# Side-chain replacements in a nanobody against a tautomerase-domain protein

The target was a 4-oxalocrotonate tautomerase domain-containing protein from a Clostridiaceae bacterium.

Target sequence: MPVITIKSKDSERKPELQKFAEEISIKTGIAVSRIQVIAEYYSAEDFFTNNVHAIISISISEKNDKNTIQELMQACASIAAKHFSVEENQIAVTAYPVGTGYLFVNNHFI

Starting nanobody (VHH): DVQLVESGGGLVHPGGSLRLSCAASGRTSSIYRTGWFRQAPGKDREFVAAINREGDFIYYADSVQGRFTISRDNDKNSVYLQMNSLKPEDTAVYYCAARIVLGNVGSPEDYDYWGRGTQVTVSS

A model of the two together, with the target as the first chain:
Amino acid sequence: MPVITIKSKDSERKPELQKFAEEISIKTGIAVSRIQVIAEYYSAEDFFTNNVHAIISISISEKNDKNTIQELMQACASIAAKHFSVEENQIAVTAYPVGTGYLFVNNHFI
Amino acid sequence: DVQLVESGGGLVHPGGSLRLSCAASGRTSSIYRTGWFRQAPGKDREFVAAINREGDFIYYADSVQGRFTISRDNDKNSVYLQMNSLKPEDTAVYYCAARIVLGNVGSPEDYDYWGRGTQVTVSS
């Protein structure tokens, strides 16, 4: 269950989160029901970057190897760039592998 | 359903070259990654190379790095493996495999569709 958080300045151009998740699903084959997308919008005073329009954080199980996680990171950058109408190099992505047993969903640790 | 057909296998002397082809038919737009695996007699099936549908991620086993090149032709729904500087230890049945979902590259159990294989024999 990847959790994707999109951080950007609060502006008129905002991603459509359901559409974003559907586009990730089409690109990667991950079922859309397994994808969570959150947007965090900041005032200009609270968002400083040098040539980065949005910062994406991905929380994803460590059972996925590095190659798998990196492919998802690139998919997120590519699709976010389209939603913001910017170049891919204006999207920064970080991934946070979650250890087995450190995710609690449906009343179970997984 | 996806169907995969390998071709291009054969007998070659050490140092020679072969080009394998994997032709996909059926629901080919659903393929996320196409890979090559090989199996020598008495050994487990092992990863050789893989390429994503868009060609932006390419992976090689350490044993073939620098000698083999994987490529794709989306117009023909085909993936190719150019095998250069072939060695006797490259002798195996080579299988084309496809997976539908993003995931681990080198684990045969994670691939959804398989071809029947093509024999490559490297022998003096």

The site spanned two stretches of the target: the end of a helix and the following loop, around Lys27 to Ile30, and a loop leading into another helix, around Asp65 to Gln74. Residues are numbered sequentially along each chain, without an antibody numbering scheme. All structures and outcomes here were computed, and none was confirmed by experiment.

In the starting model, the nanobody's Tyr32, Arg33 and Tyr59 converged on target Glu71, while its Glu54 paired with target Lys27. Its CDR3 loop placed Leu102 between the two stretches. Each variant was compared with the parent sequence, meaning the best design up to that point.

## R99Q

The CDR3 replacement R99Q was predicted to bind much more tightly. Neither arginine nor glutamine made lasting contact with the target, but nanobody Asn104 gained a hydrogen bond to the backbone of target Lys63. The effect was probably indirect: removing a long, positive side chain may have let the loop settle differently. This variant became the parent sequence.

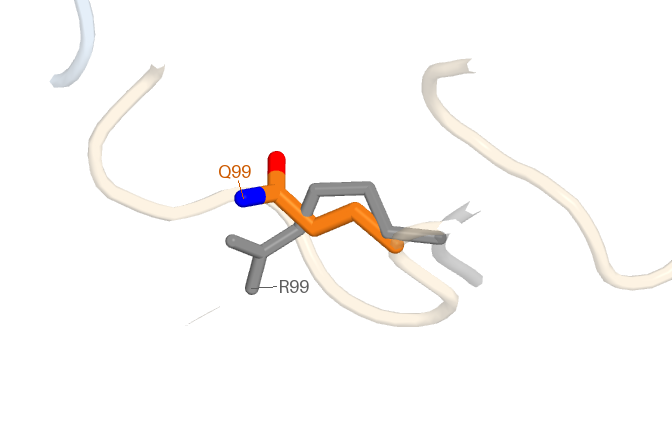
R99Q, with no target residue near enough to draw; close-ups show old side chains in gray, new ones in orange and target residues in blue. Here and below, any dashes link polar atoms that lie close in one sampled model; some don't hold up in repeat predictions, and the text doesn't count them.

## R33E, Y59L and L102Y

Together, R33E, Y59L and L102Y came out far behind in the prediction, with no reliable binding pose. In the parent sequence, Arg33 formed a salt bridge with target Glu71, Tyr59 hydrogen-bonded to the same glutamate, and Leu102 packed against target Thr28, Thr68, Glu71 and Leu72. The replacements reversed a charge, removed a hydroxyl and enlarged a central side chain. Any of these could have caused the decline.

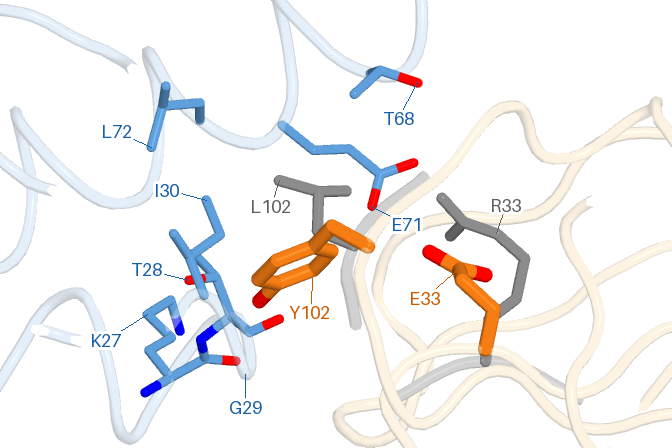
L102Y and R33E near target Thr28, Thr68, Glu71 and Leu72.

## Y32R and R53K

A variant carrying Y32R in CDR1 and R53K in CDR2 was predicted to bind far more weakly and could not be placed with confidence. Tyr32 had rested against target Lys27, Thr28 and Glu71, hydrogen-bonding to the glutamate. Arg53 had hydrogen-bonded to the backbone of target Ile26 and Lys27. Lysine keeps arginine's charge but lacks its broad array of donors, and arginine lacks tyrosine's ring. Their separate effects were unresolved.

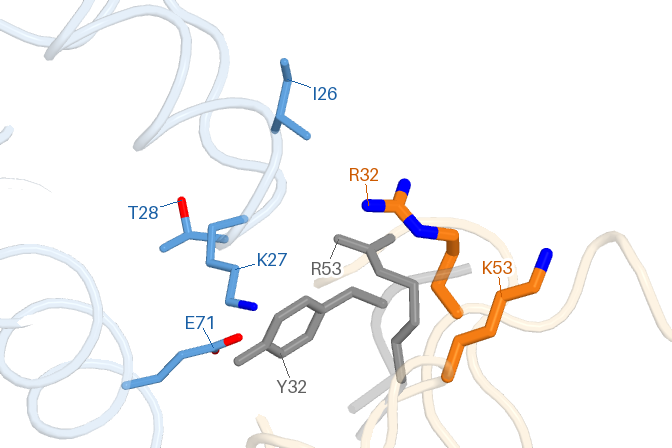
Y32R and R53K beside target Ile26, Lys27, Thr28 and Glu71.

## R33G, R53L and L102S

The combination of R33G, R53L and L102S fell far behind in the prediction, leaving the pose uncertain. Glycine could not reproduce Arg33's salt bridge to target Glu71, and leucine had no side-chain donor for the target backbone that Arg53 had reached. Serine offered little of Leu102's nonpolar surface. Polar anchors and packing were stripped away at once, so no single loss could be blamed.

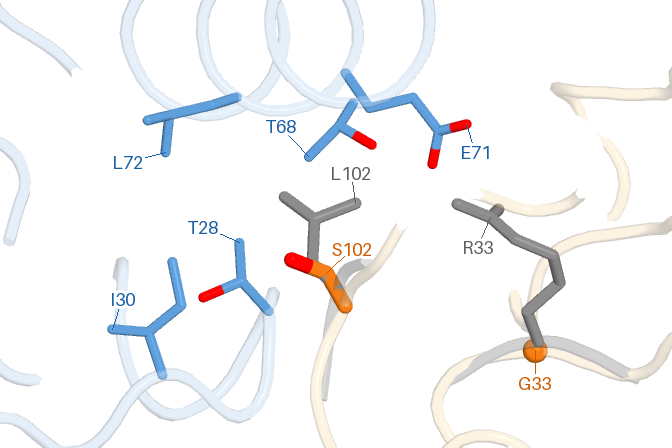
L102S and R33G with target Thr28, Ile30, Thr68, Glu71 and Leu72.

## I100T and L102F

With I100T and L102F in CDR3, predicted binding was much weaker and no dependable pose emerged. Ile100 had only grazed target Thr28 and Gly29, whereas Leu102 sat at the center of the interface. A rigid phenyl ring may have fitted poorly between the target's helices, although threonine at position 100 could also have unsettled the loop.

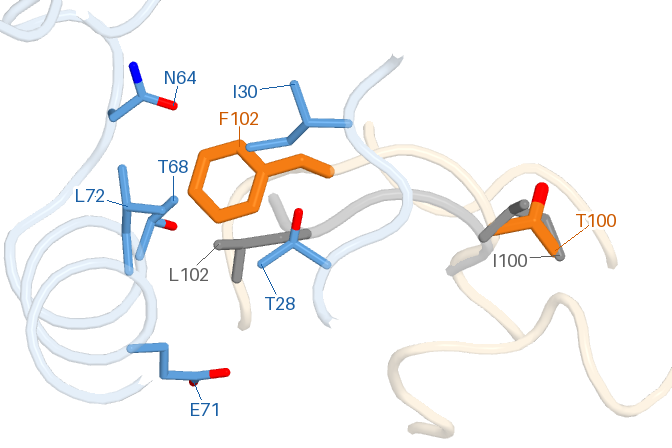
L102F and I100T near target Thr28, Ile30, Thr68 and Leu72.

## Y59W

On its own, Y59W in CDR2 came out far behind in the prediction and gave no trustworthy pose. Tyr59 had packed against target Asn67 and Glu71 and hydrogen-bonded to Glu71. Tryptophan is also aromatic, but it is wider and holds its donor in a different place. The result suggested that tyrosine's shape, its hydroxyl or both mattered here.

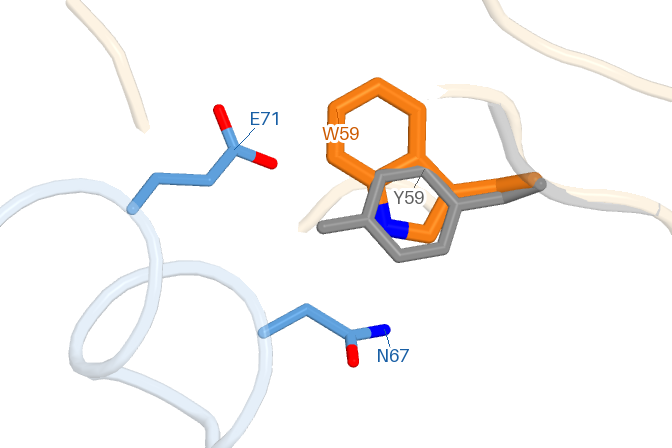
Y59W beside target Asn67 and Glu71.

## D56E

The CDR2 replacement D56E left predicted binding about unchanged. Asp56 had only brushed target Gln74, while the longer glutamate formed a salt bridge with target Lys27. Meanwhile, nanobody Tyr32 lost its packing against target Glu71. Gain and loss may have offset each other, or an exposed ion pair may have been worth little. The parent sequence was retained.

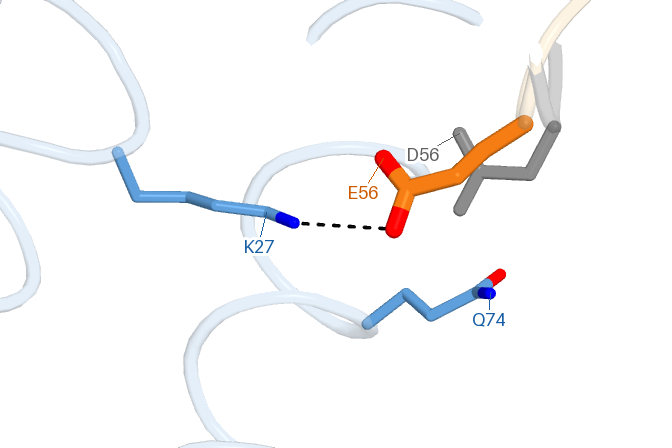
D56E with target Lys27 and Gln74.

## E54D, L102M and V105S

The variant with E54D, L102M and V105S was predicted to bind more tightly. Asp54 preserved the salt bridge to target Lys27. Met102 kept leucine's packing partners and its main-chain hydrogen bond to the backbone of target Thr28, consistent with a flexible, nonpolar chain suiting that space. Val105 had lightly touched target Asp65, Asn67 and Glu71, whereas serine grazed only Asp65.

Nanobody Asn104 lost its backbone hydrogen bond to target Thr68, so the contacts offered no clear reason for the gain. All three replacements entered the parent sequence, with none individually credited.

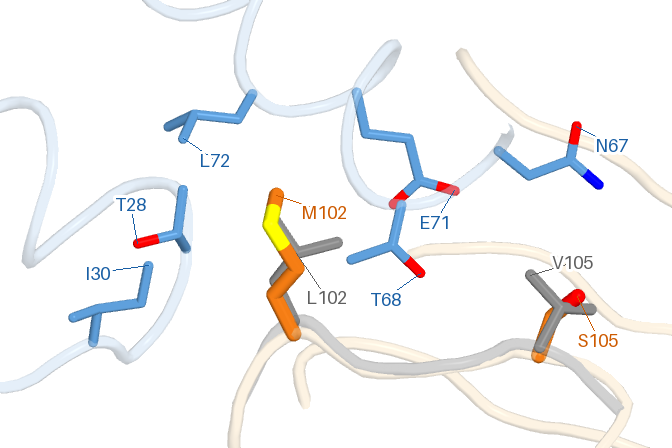
L102M and V105S near target Thr28, Asn67, Thr68, Glu71 and Leu72.

## D56E, V101Q and G103H

Combining D56E, V101Q and G103H gave roughly the same predicted binding. In the current parent sequence, Asp56 already paired with target Lys27, and glutamate did likewise. Gln101 packed against target Gly29 and Ile30 as valine had, and His103 kept glycine's backbone hydrogen bond to target Thr68.

Nanobody Met102 and Asn104 gained packing with target Ile30 and Asn64, respectively, while Tyr32 lost its packing with target Lys27. These positions seemed to accept some variation, but the variant was not carried forward.

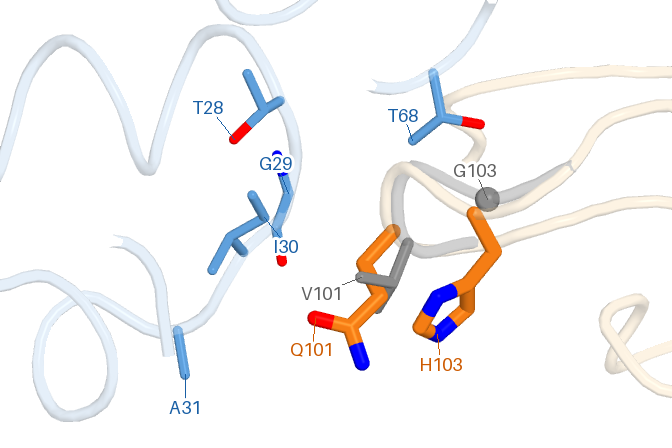
V101Q and G103H with target Gly29, Ile30 and Thr68.

## G106A and E109D

The CDR3 pair G106A and E109D came out behind in the prediction. Neither original residue had held a stable target contact. Ala106 grazed target Asp65, and Asp109 remained out of contact. Nanobody Ser105 gained hydrogen bonds to target Asp65 and Asn67, but Asn104 lost its bonds to Thr68 and the backbone of Asp65. The new bonds apparently did not compensate for the old ones.

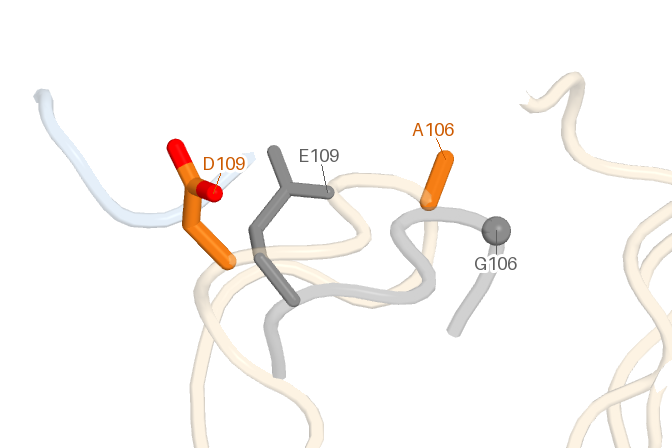
G106A and E109D, with no target residue close enough to show.

## Y32L, R53N and G103P

A variant with Y32L, R53N and G103P was predicted to bind far more weakly, and its position on the target was unresolved. Leucine lacked Tyr32's hydroxyl for target Glu71. Asparagine was probably too short to reach target Ile26 and Lys27 as Arg53 had. Proline constrained the main chain where Gly103 had bonded to target Thr68. Each was a plausible contributor.

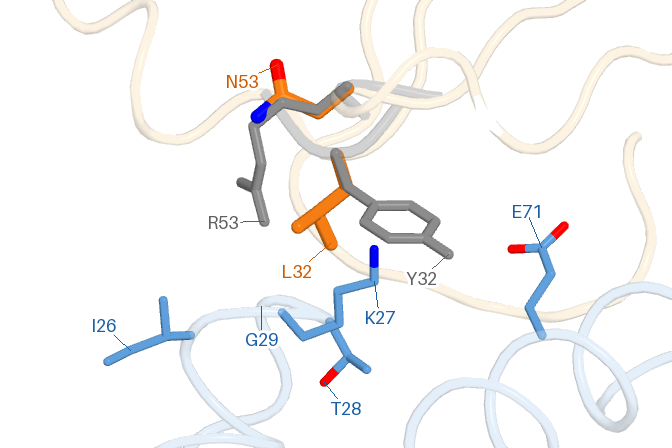
Y32L and R53N near target Ile26, Lys27, Thr28 and Glu71.

## G106A

Taken alone, G106A was predicted to bind more weakly. Alanine again brushed target Asp65, which glycine had not steadily touched. Nanobody Ser105 gained hydrogen bonds to Asp65, while Asn104 again lost its bonds to that residue's backbone and to target Thr68. This exchange therefore did not require E109D. Glycine allows backbone angles that alanine disfavors, so with Ser107 next door, the added methyl group may have shifted the loop.

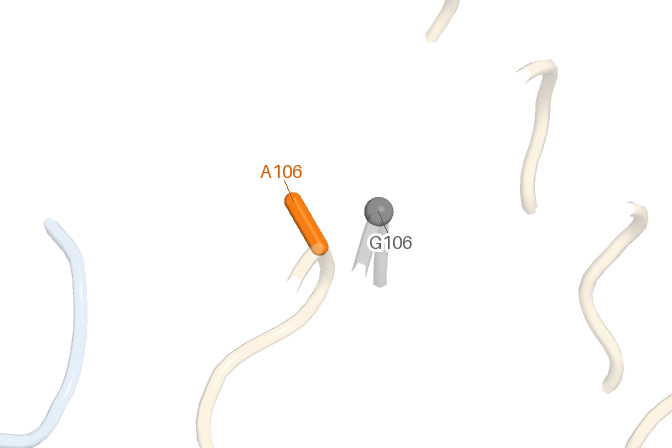
G106A, with no target residue within drawing range.

## S107P

The single CDR3 replacement S107P landed far behind in the prediction, without a credible pose. Ser107 had made no persistent target contact, so no lost interaction explained the result. Proline restricts the backbone and, following Gly106, may have favored a loop shape that suited the site poorly.

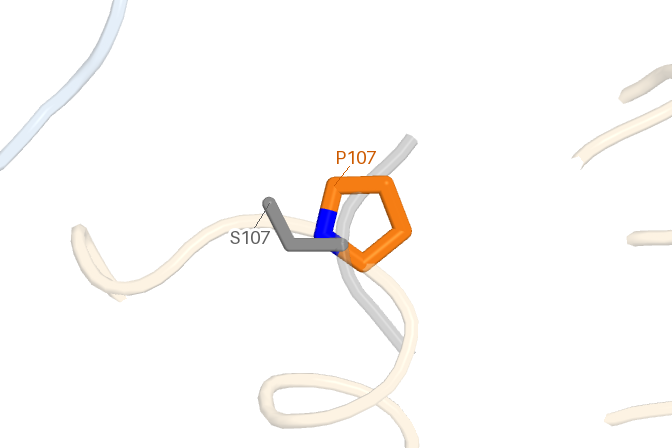
S107P, with no target residue near enough to appear.

## R33E, R53E and F57I

Introducing R33E, R53E and F57I made predicted binding much weaker and left no well-defined complex. Glu33 would have faced the like charge of target Glu71. Glu53 could not donate Arg53's hydrogen bonds to the target backbone at Ile26 and Lys27. Isoleucine removed the Phe57 ring that had lain against target Glu71 and Gln74. The charge reversals were reasonable suspects, but neither was tested alone.

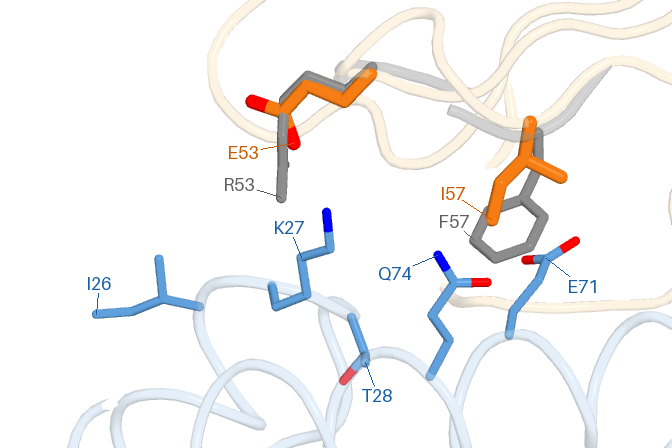
R53E and F57I with target Ile26, Lys27, Glu71 and Gln74.

## M102P

The replacement M102P came out far behind in the prediction, and the nanobody could not be confidently positioned. Met102 had packed against target Thr28, Thr68, Glu71 and Leu72 while bonding to the Thr28 backbone. Proline has a short reach, a constrained backbone and no amide hydrogen, so it probably compromised the packing, the main-chain bond or both.

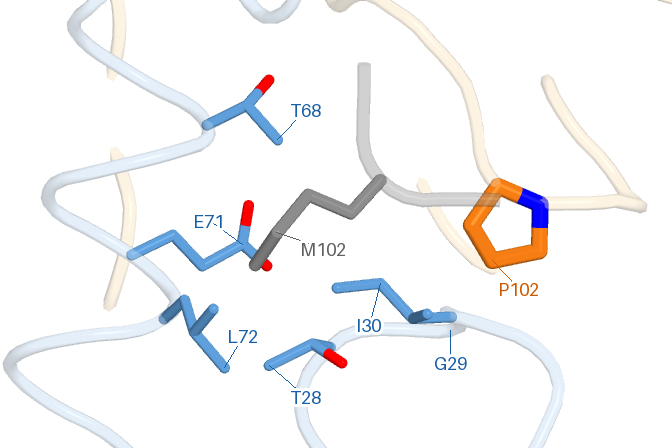
M102P among target Thr28, Thr68, Glu71 and Leu72.

## D56F and V101Y

Paired, D56F and V101Y were predicted to bind far more weakly, with no convincing pose. Phenylalanine could not maintain Asp56's salt bridge to target Lys27. Tyrosine put a large ring where valine, and in one variant glutamine, had packed against target Gly29 and Ile30. Lost charge, crowding or both could have been responsible.

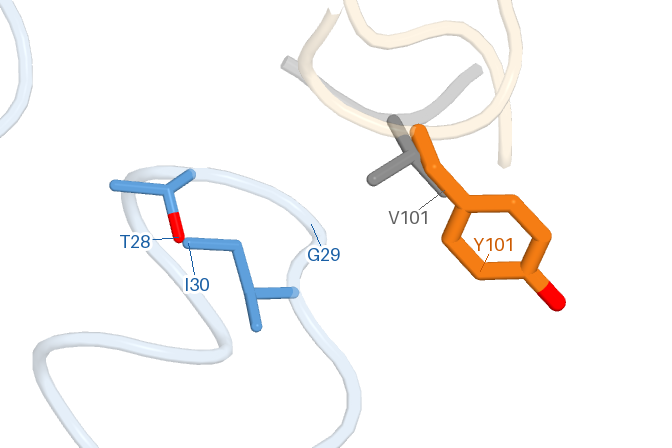
V101Y beside target Thr28, Gly29 and Ile30.

## G106A and S107P

Made together, G106A and S107P came out ahead in the prediction, although each had fallen behind alone. Neither position held a steady target contact before or after. Nanobody Asn104 kept the hydrogen bonds that it had lost with G106A alone. The contacts did not explain the gain, but alanine followed by proline may have supported a loop shape that neither favored separately. Both replacements were kept.

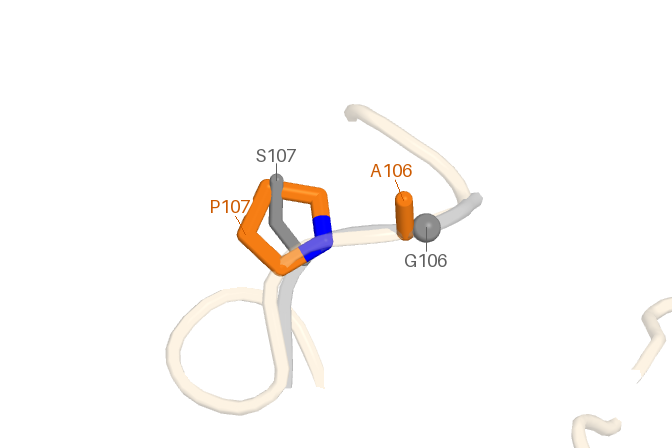
G106A and S107P, with no target residue close enough to draw.

## The resulting design

The best design carried E54D, R99Q, L102M, V105S, G106A and S107P. It had a confidently modelled interface and was predicted to bind much more tightly than the starting nanobody.

Final sequence: DVQLVESGGGLVHPGGSLRLSCAASGRTSSIYRTGWFRQAPGKDREFVAAINRDGDFIYYADSVQGRFTISRDNDKNSVYLQMNSLKPEDTAVYYCAAQIVMGNSAPPEDYDYWGRGTQVTVSS

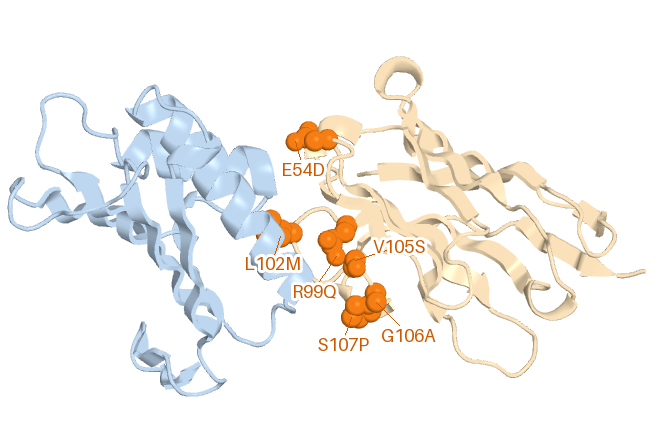
The whole final complex, with the target in pale blue, the nanobody in pale orange and side chains that differ from the start as orange spheres.

## What the predictions favor at this site

The predictions favored surrounding target Glu71 with a positive charge and aromatic hydroxyls, supplied by nanobody Arg33, Tyr32 and Tyr59, with Phe57 packed alongside. Around target Lys27, they favored acidic side chains at nanobody positions 54 and 56, and Arg53 as a long donor to the target backbone. Of these residues, only Tyr59 and Asp56 were replaced singly, so support for the others rested on contacts and combined replacements.

Between the target's helices, nanobody position 102 was best served by a flexible, nonpolar side chain, methionine or leucine, with its main chain bonded to target Thr28. Valine or glutamine at 101 covered target Gly29 and Ile30. The backbone at 103 bonded to target Thr68, and Asn104 linked Thr68 with the target loop at Lys63 and Asp65. Behind these contacts, the predictions favored glutamine over arginine at 99, and Ala106 with Pro107 only as a pair.

The clearest replacements to avoid were tryptophan at 59, proline at 102, and either half of that pair alone. Variants that removed Arg33 or Arg53, or put aromatic rings at 101 or 102, also fared poorly in the predictions, though always alongside other changes.